# Side-chain replacements in a minibinder against a DUF551 domain-containing protein

Target, a DUF551 domain-containing protein: MNCIKNGKFTGDSCFGCKVYAVDCEIRDRIYKNRWISVSERLPKNEERVLICADRKCFNGKVIQIRTTAMYEDGTMHTEESGCTWEDNDFEYCDEKDDYIIPEGWWEQNMYGEEFSLVDDFVTHWMPLPDYPLVR

Starting minibinder, 70 residues: QTAKEMVGLMPARFVERLLKKGAKQVLENGPDPEEALEAFFNSVSDDADVRKYLATLLREEVEEEKAAAQ

Backbone model:
Amino acid sequence: MNCIKNGKFTGDSCFGCKVYAVDCEIRDRIYKNRWISVSERLPKNEERVLICADRKCFNGKVIQIRTTAMYEDGTMHTEESGCTWEDNDFEYCDEKDDYIIPEGWWEQNMYGEEFSLVDDFVTHWMPLPDYPLVR
Amino acid sequence: QTAKEMVGLMPARFVERLLKKGAKQVLENGPDPEEALEAFFNSVSDDADVRKYLATLLREEVEEEKAAAQ
């Protein structure tokens, strides 16, 4: 792997590099674009991310899927959420006169109107890429 | 045929939960009119053949729930 400094390849190896852990453009690029295990850490509540999950199909096949979703940690209330939650059987909170969103991964339909619990086993996630800089 | 393939590719946990929920409603509320069965599956698919296939699976689930209650 060729090192990059100031936008130019240097030809140096990353093995034994003393700055790799602290201030390294190559490491930052690798970290930004890697899958993160759900056992390592979870994204912020309601952050839209890419997920990779194992689907156990009704016909018995096991396939891997990739889609977008967001994670809810079980503490968010429906009126505090940045999302609209349709008719639900969520736990009612008398104090706030609203509902508590269950912990889990939630995907939005193609048209962005409704959220459904992800029924697949989510194994990894990563941040969505930034919007393009050129418009 | 196509309905089986479409349902077969759904998550197993989703289908199983759907059928158990439907079977409990049938057993608790008695026999539903045909319209109620169609309404139960409307949110799952706009395809009538898929809804018919799911209704067949639901009848099987109802019999399993009856057996479990014995």

The site lay around the target's Arg55–Asn59 strand and loop, with Asp119 and the Met110–Tyr111 loop nearby. The binder's Gly8, Met10 and Ala12 hydrogen-bonded backbone to backbone with that first stretch, while Val7, Val15 and Leu57 packed against the target's Phe58. Binder Pro11 rested on the target's Arg55 and Asp119, and Arg17 formed a salt bridge with the latter.

Every structure here was computed, and every gain, loss or neutral effect is an estimate rather than a measurement. Each step modified the template, meaning the best design up to that point. Replaced residues always belong to the binder.

## Helices 1 and 2 at the target's Phe58 and Asp119

Where phenylalanine stood in place of Val7 and leucine in place of Arg13, predicted affinity fell sharply. Val7 had packed on the target's Phe58 and Arg13 had grazed Asp119, but the variant could not be placed reliably. Crowding by the ring or loss of charge near the aspartate might have been responsible.

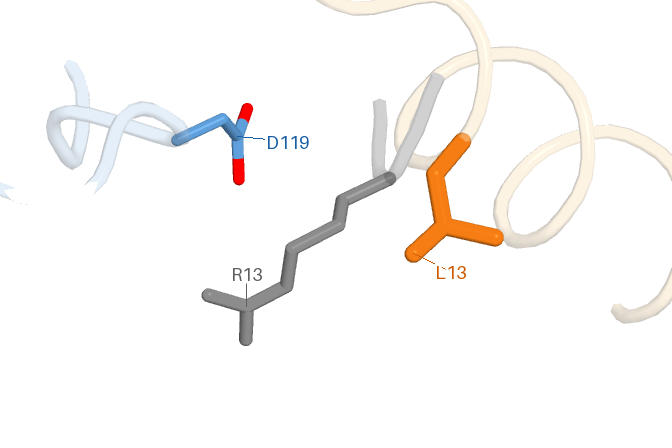
Leucine in place of Arg13, overlaid on the earlier pose near Asp119, with the old side chain gray, the new one orange and target residues blue. In every panel, a dashed line is a polar contact in that particular model; some don't hold up in repeat predictions, and the text doesn't count them.

Against the template, lysine in place of Arg13 and isoleucine in place of Phe14 were predicted to leave binding about unchanged. The lysine packed on the target's Asp119 and hydrogen-bonded to its backbone, while position 14 still only brushed it. Pro11 lost its packing there, perhaps offsetting the gain. The template was kept.

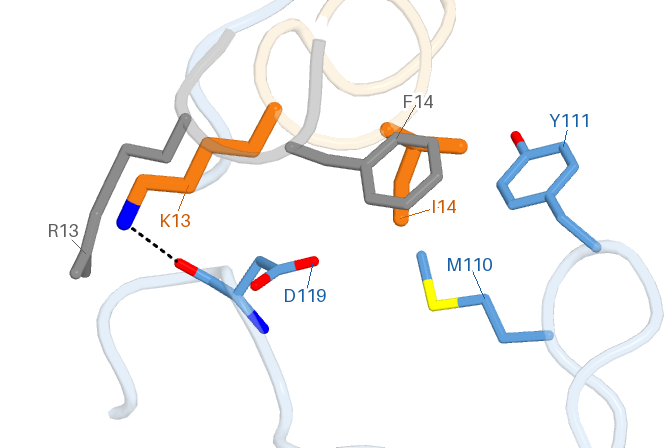
Lysine in place of Arg13 and isoleucine in place of Phe14, with the target's Met110, Tyr111 and Asp119.

Isoleucine in place of Val7 with proline in place of Gly8 was computed to be unfavorable, and gave no dependable pose. Gly8 had bonded to the backbone of the target's Phe58 and Asn59. Proline lacks an amide hydrogen and restricts the chain, so it may have disturbed that pairing, though extra bulk at position 7 could also have mattered.

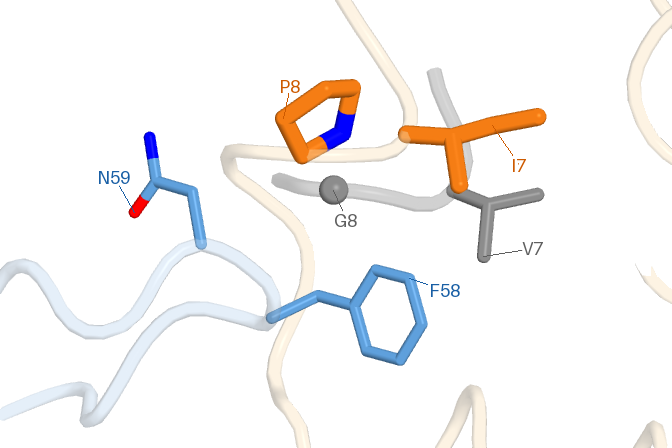
Isoleucine in place of Val7 and proline in place of Gly8, beside the target's Phe58 and Asn59.

## The binder's periphery and position 13

With valine in place of Pro31 and lysine in place of Ala48, modelled affinity climbed, and this became the template. Neither position held a steady target contact before or after. Binder Arg13 now packed on the target's Asp119, but the contacts did not reveal how the replacements helped.

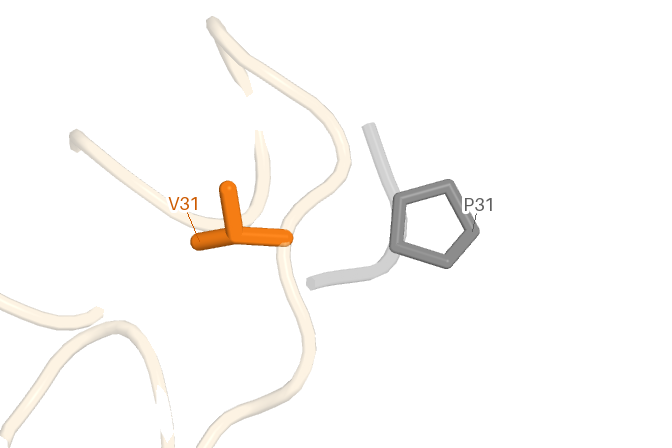
Valine in place of Pro31, with the old binder overlaid on the new pose and no target residue close enough to draw.

Lysine in place of Arg13 and alanine in place of Asp49 were predicted to make a better binder, and both were carried forward. Position 13 packed on the target's Asp119 as before, and position 49 stayed off the interface. Removing a negative charge may have suited this acidic target, but neither replacement was tested alone.

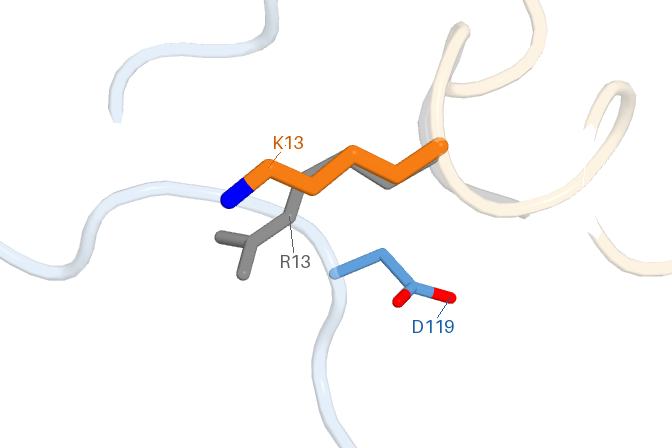
Lysine in place of Arg13, next to the target's Asp119.

## The backbone pairing

Glutamine in place of Met10 with isoleucine in place of Val15 was strongly unfavorable in the model. Met10 had paired with the backbone of the target's Phe58, and Val15 had packed on that residue. No reliable pose remained, possibly because added polarity or bulk disturbed the fit around the ring.

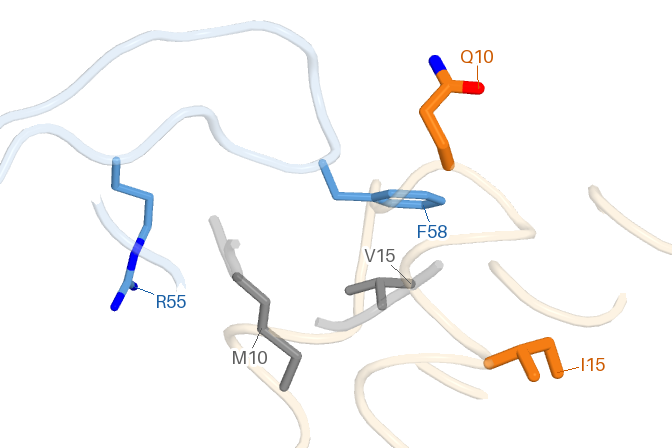
Glutamine in place of Met10 and isoleucine in place of Val15, overlaid on the earlier pose by the target's Arg55 and Phe58.

Where alanine stood in place of Leu9, aspartate in place of Ala12 and methionine in place of Ser45, predicted affinity dropped steeply. Asp12 kept the backbone bond to the target's Lys56, adding a salt bridge to it and packing on it and Phe58. However, position 9 lost the template's backbone hydrogen bond to the target's Arg55, and binder Asp46 lost its bond to Tyr111. Position 45 made no steady contact. The new ion pair apparently could not compensate.

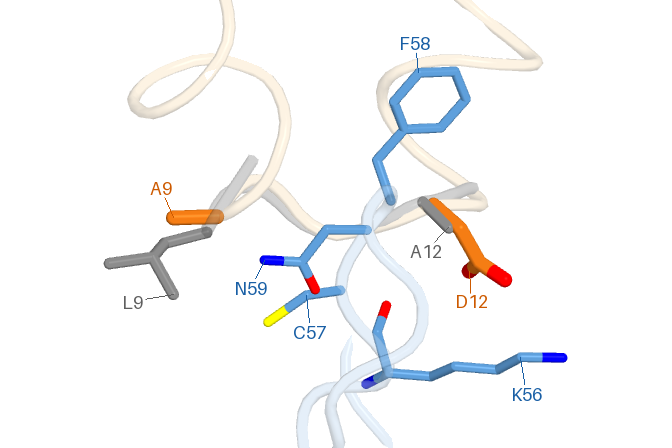
Alanine in place of Leu9 and aspartate in place of Ala12, along the target's Lys56 to Asn59.

## Helix 3 and the target's Tyr111 loop

Against the template, arginine in place of Lys13 and lysine in place of Asn42 were predicted to give a much poorer binder. Position 42 traded packing on the target's Tyr111 for packing and a salt bridge with Glu114, and Arg13 only skimmed Asp119. The bonds from Leu9 and Asp46 both disappeared, suggesting that reaching the glutamate came at the expense of the existing fit.

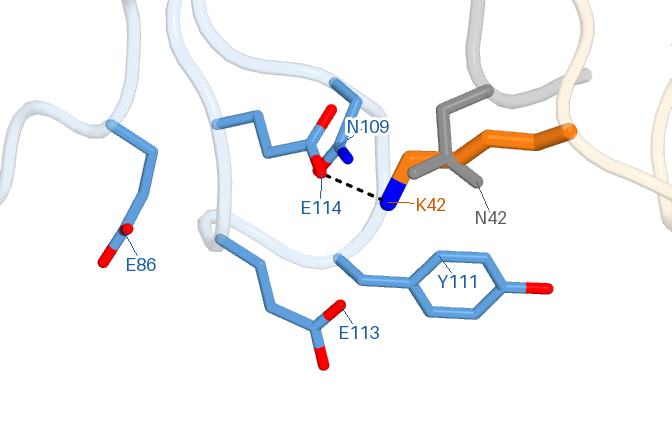
Lysine in place of Asn42, among the target's Glu86, Tyr111 and Glu114.

The same two replacements plus proline in place of Val44 were computed to be unfavorable, though less severely. Lys42 again bridged to the target's Glu114 and Asp46 lost its bond, but Arg13 packed on Asp119, Leu9 kept its bond, and binder Ser43 gained packing on Tyr111. The proline, the only difference from the previous step, made no steady contact and presumably acted through the shape of helix 3.

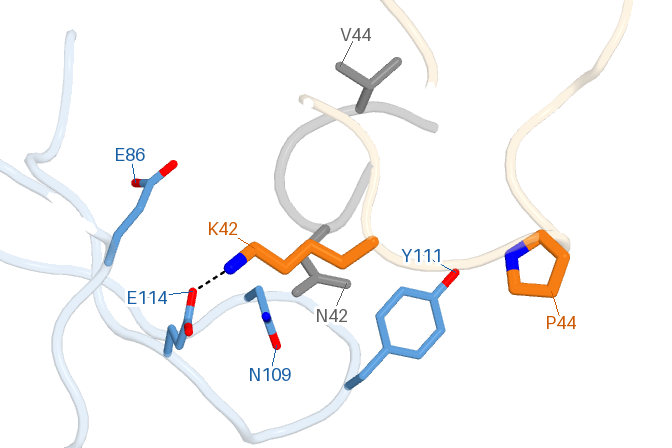
Lysine in place of Asn42 and proline in place of Val44, near the target's Glu86, Tyr111 and Glu114.

## Position 17 and the target's Asp119

With methionine in place of Arg17 and tryptophan in place of Phe41, modelled affinity slipped. Uncharged methionine gave up the salt bridge to the target's Asp119, and position 41 lost its faint touch on Tyr111. Ala12 gained packing on the target's Lys56, but the bonds from Leu9 and Asp46 went, as did Pro11's packing on Asp119.

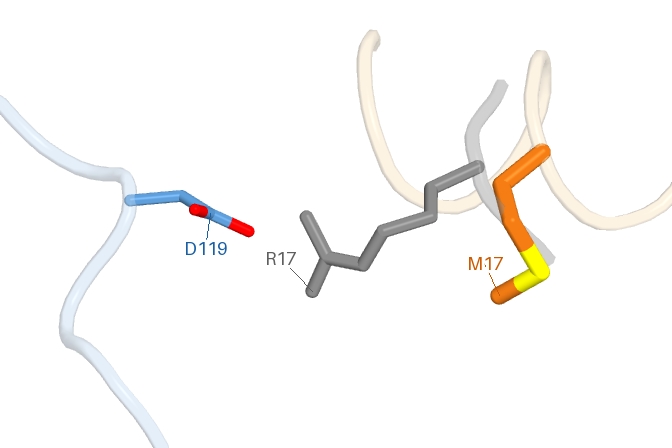
Methionine in place of Arg17, by the target's Asp119.

Valine in place of Met10 and glutamate in place of Arg17 were predicted to leave a far poorer binder. Val10 kept the backbone bond to the target's Phe58, but the salt bridge vanished and the pose shifted, with the same changes at Leu9, Pro11, Ala12 and Asp46 as in the previous step. Repulsion between glutamate and the target's Asp119 plausibly contributed.

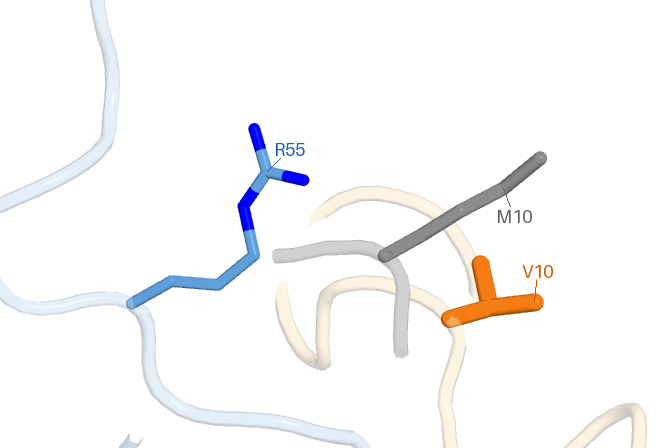
Valine in place of Met10, near the target's Arg55.

Isoleucine in place of Ala12 with histidine in place of Arg17 was unfavorable by prediction. Ile12 kept its backbone bond and added packing on the target's Lys56 and Phe58. Histidine, shorter and mostly neutral, made no steady contact, and Asp46 lost its bond. The extra packing seemed insufficient to replace the salt bridge.

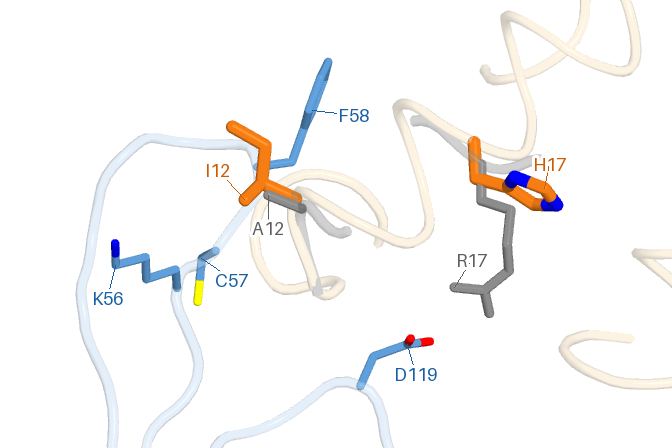
Isoleucine in place of Ala12 and histidine in place of Arg17, with the target's Lys56, Phe58 and Asp119.

## Around the target's Phe58 and Tyr111

Where phenylalanine stood in place of Gly8, aspartate in place of Asn42 and glutamate in place of Asp46, predicted affinity declined. Phe8 kept the backbone pairing and packed on the target's Phe58 and Asn59, but lost glycine's additional bond to Asn59. Glu46 still bonded to the target's Tyr111, whereas Asp42 lost contact, perhaps repelled by nearby acidic residues.

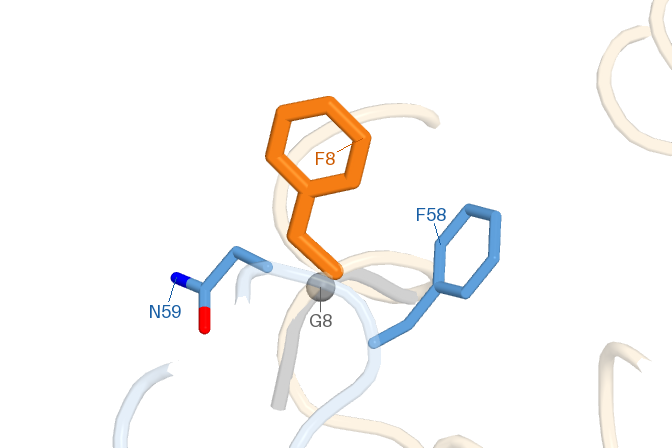
Phenylalanine in place of Gly8, against the target's Phe58 and Asn59.

Against the template, asparagine in place of Met10, isoleucine in place of Phe14 and arginine in place of Asp46 were predicted to weaken binding greatly. These positions had contacted the target's Phe58, Asp119 and Tyr111 respectively, and no trustworthy pose survived. Isoleucine at 14 had been tolerated alongside Lys13 earlier, which cast more suspicion on the other two.

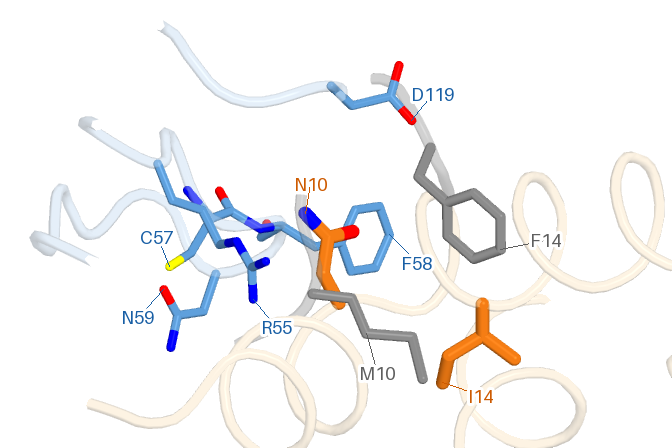
Asparagine in place of Met10 and isoleucine in place of Phe14, overlaid on the earlier pose near the target's Arg55, Phe58 and Asp119.

Phenylalanine in place of Val15, asparagine in place of Ser45 and phenylalanine in place of Asp46 were computed to be highly unfavorable. Phe15 still packed on the target's Phe58, position 45 stayed out of contact, and Phe46 could not keep the bond to Tyr111. The contacts hardly explained so large a loss, although a ring at 15 may have strained the packing.

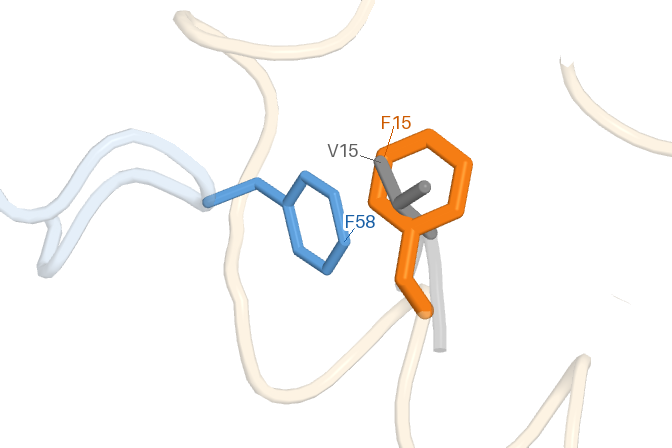
Phenylalanine in place of Val15, beside the target's Phe58.

With tyrosine in place of Phe41 and methionine in place of Leu57, modelled affinity was roughly preserved, and the template stayed. Flexible, nonpolar methionine packed on the target's Phe58 as leucine had, while position 41 brushed Met110 instead of Tyr111. Val7's packing and Asp46's bond were lost at little apparent cost.

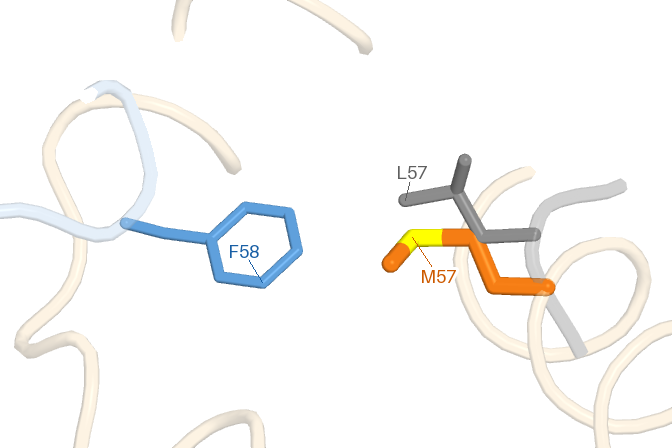
Methionine in place of Leu57, beside the target's Phe58.

Leucine in place of Gly8, tyrosine in place of Ala12 and histidine in place of Ser45 were predicted to make a much weaker binder. Backbone pairing persisted, with Leu8 now packing on the target's Asn59, Tyr12 on Lys56 and Phe58, and His45 grazing Met110. Yet the additional bond to Asn59 went, along with those from Leu9 and Asp46, suggesting that bulk had distorted a close fit.

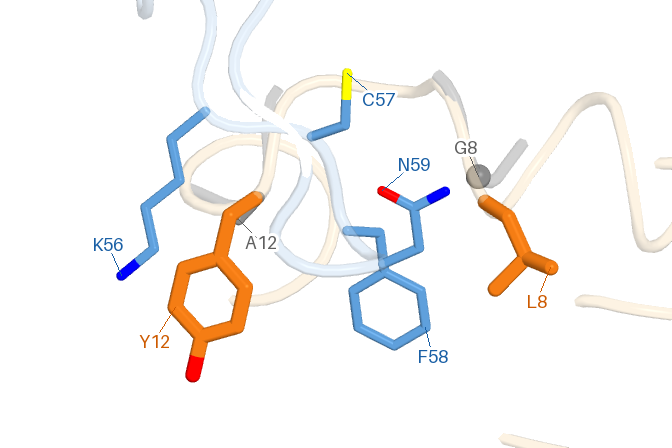
Leucine in place of Gly8 and tyrosine in place of Ala12, along the target's Lys56 to Asn59.

Arginine in place of Met6, lysine in place of Phe14 and threonine in place of Asn42 were computed to be favorable, and all were kept. Lys14 packed on the target's Asp119 as phenylalanine had, now with a complementary charge. Position 42 exchanged packing for a backbone hydrogen bond to the target's Tyr111, while Asp46 lost its own bond there. Position 6 made no steady contact either way. The gain could not be assigned to one replacement.

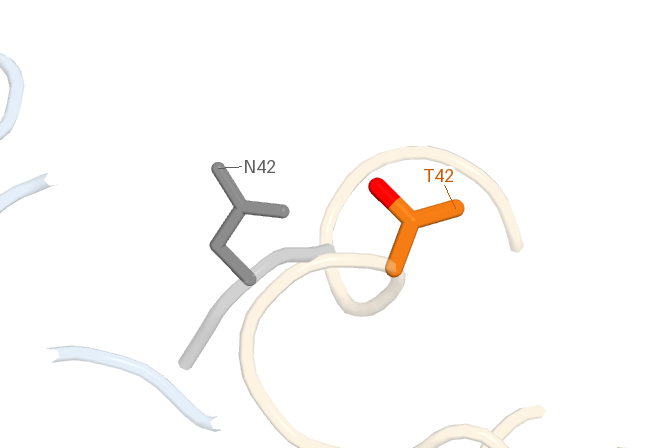
Threonine in place of Asn42, with the old binder overlaid on the new pose and no target residue close enough to draw.

## The complex as a whole

That step gave the best design overall: QTAKERVGLMPAKKVERLLKKGAKQVLENGVDPEEALEAFFTSVSDDKAVRKYLATLLREEVEEEKAAAQ

It carried Arg6, Lys13, Lys14, Val31, Thr42, Lys48 and Ala49, and was predicted to bind far better than the start, with a confidently modelled interface. At the edges, binder Lys21 hydrogen-bonded to the backbone of the target's Asp87, Ser43 bonded to Glu86, and Asp46 packed on Met110.

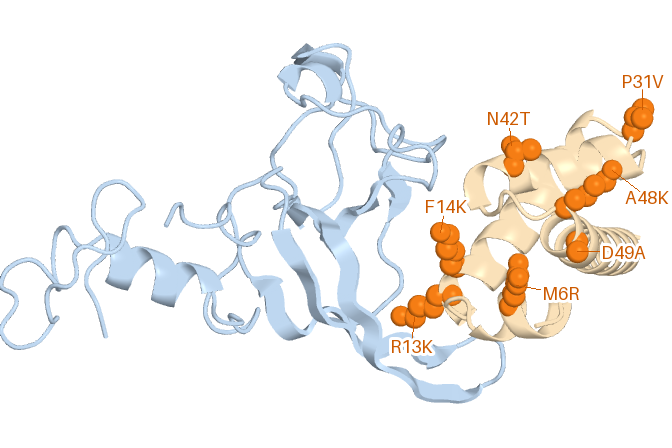
The final complex, with the target pale blue, the binder pale orange and side chains that differ from the start as orange spheres.

Since replacements came in groups, preferences at single positions remained inferences. The predictions favored keeping binder residues 8 to 12 against the target's Arg55–Asn59, with small Gly8 and Ala12 and nonpolar Leu9, Met10 and Pro11. Around the target's Phe58, they favored valine at 7 and 15 and leucine or methionine at 57. Facing Asp119 they favored positive side chains, namely Lys13, Lys14 and Arg17, and beside Tyr111 a small, neutral threonine at 42.

They weighed against designs with larger residues at 7, 8, 12 or 15, polar amides at 10, a charge at 42 or no arginine at 17. New packing and salt bridges did not rescue predicted binding when established contacts were lost along with them.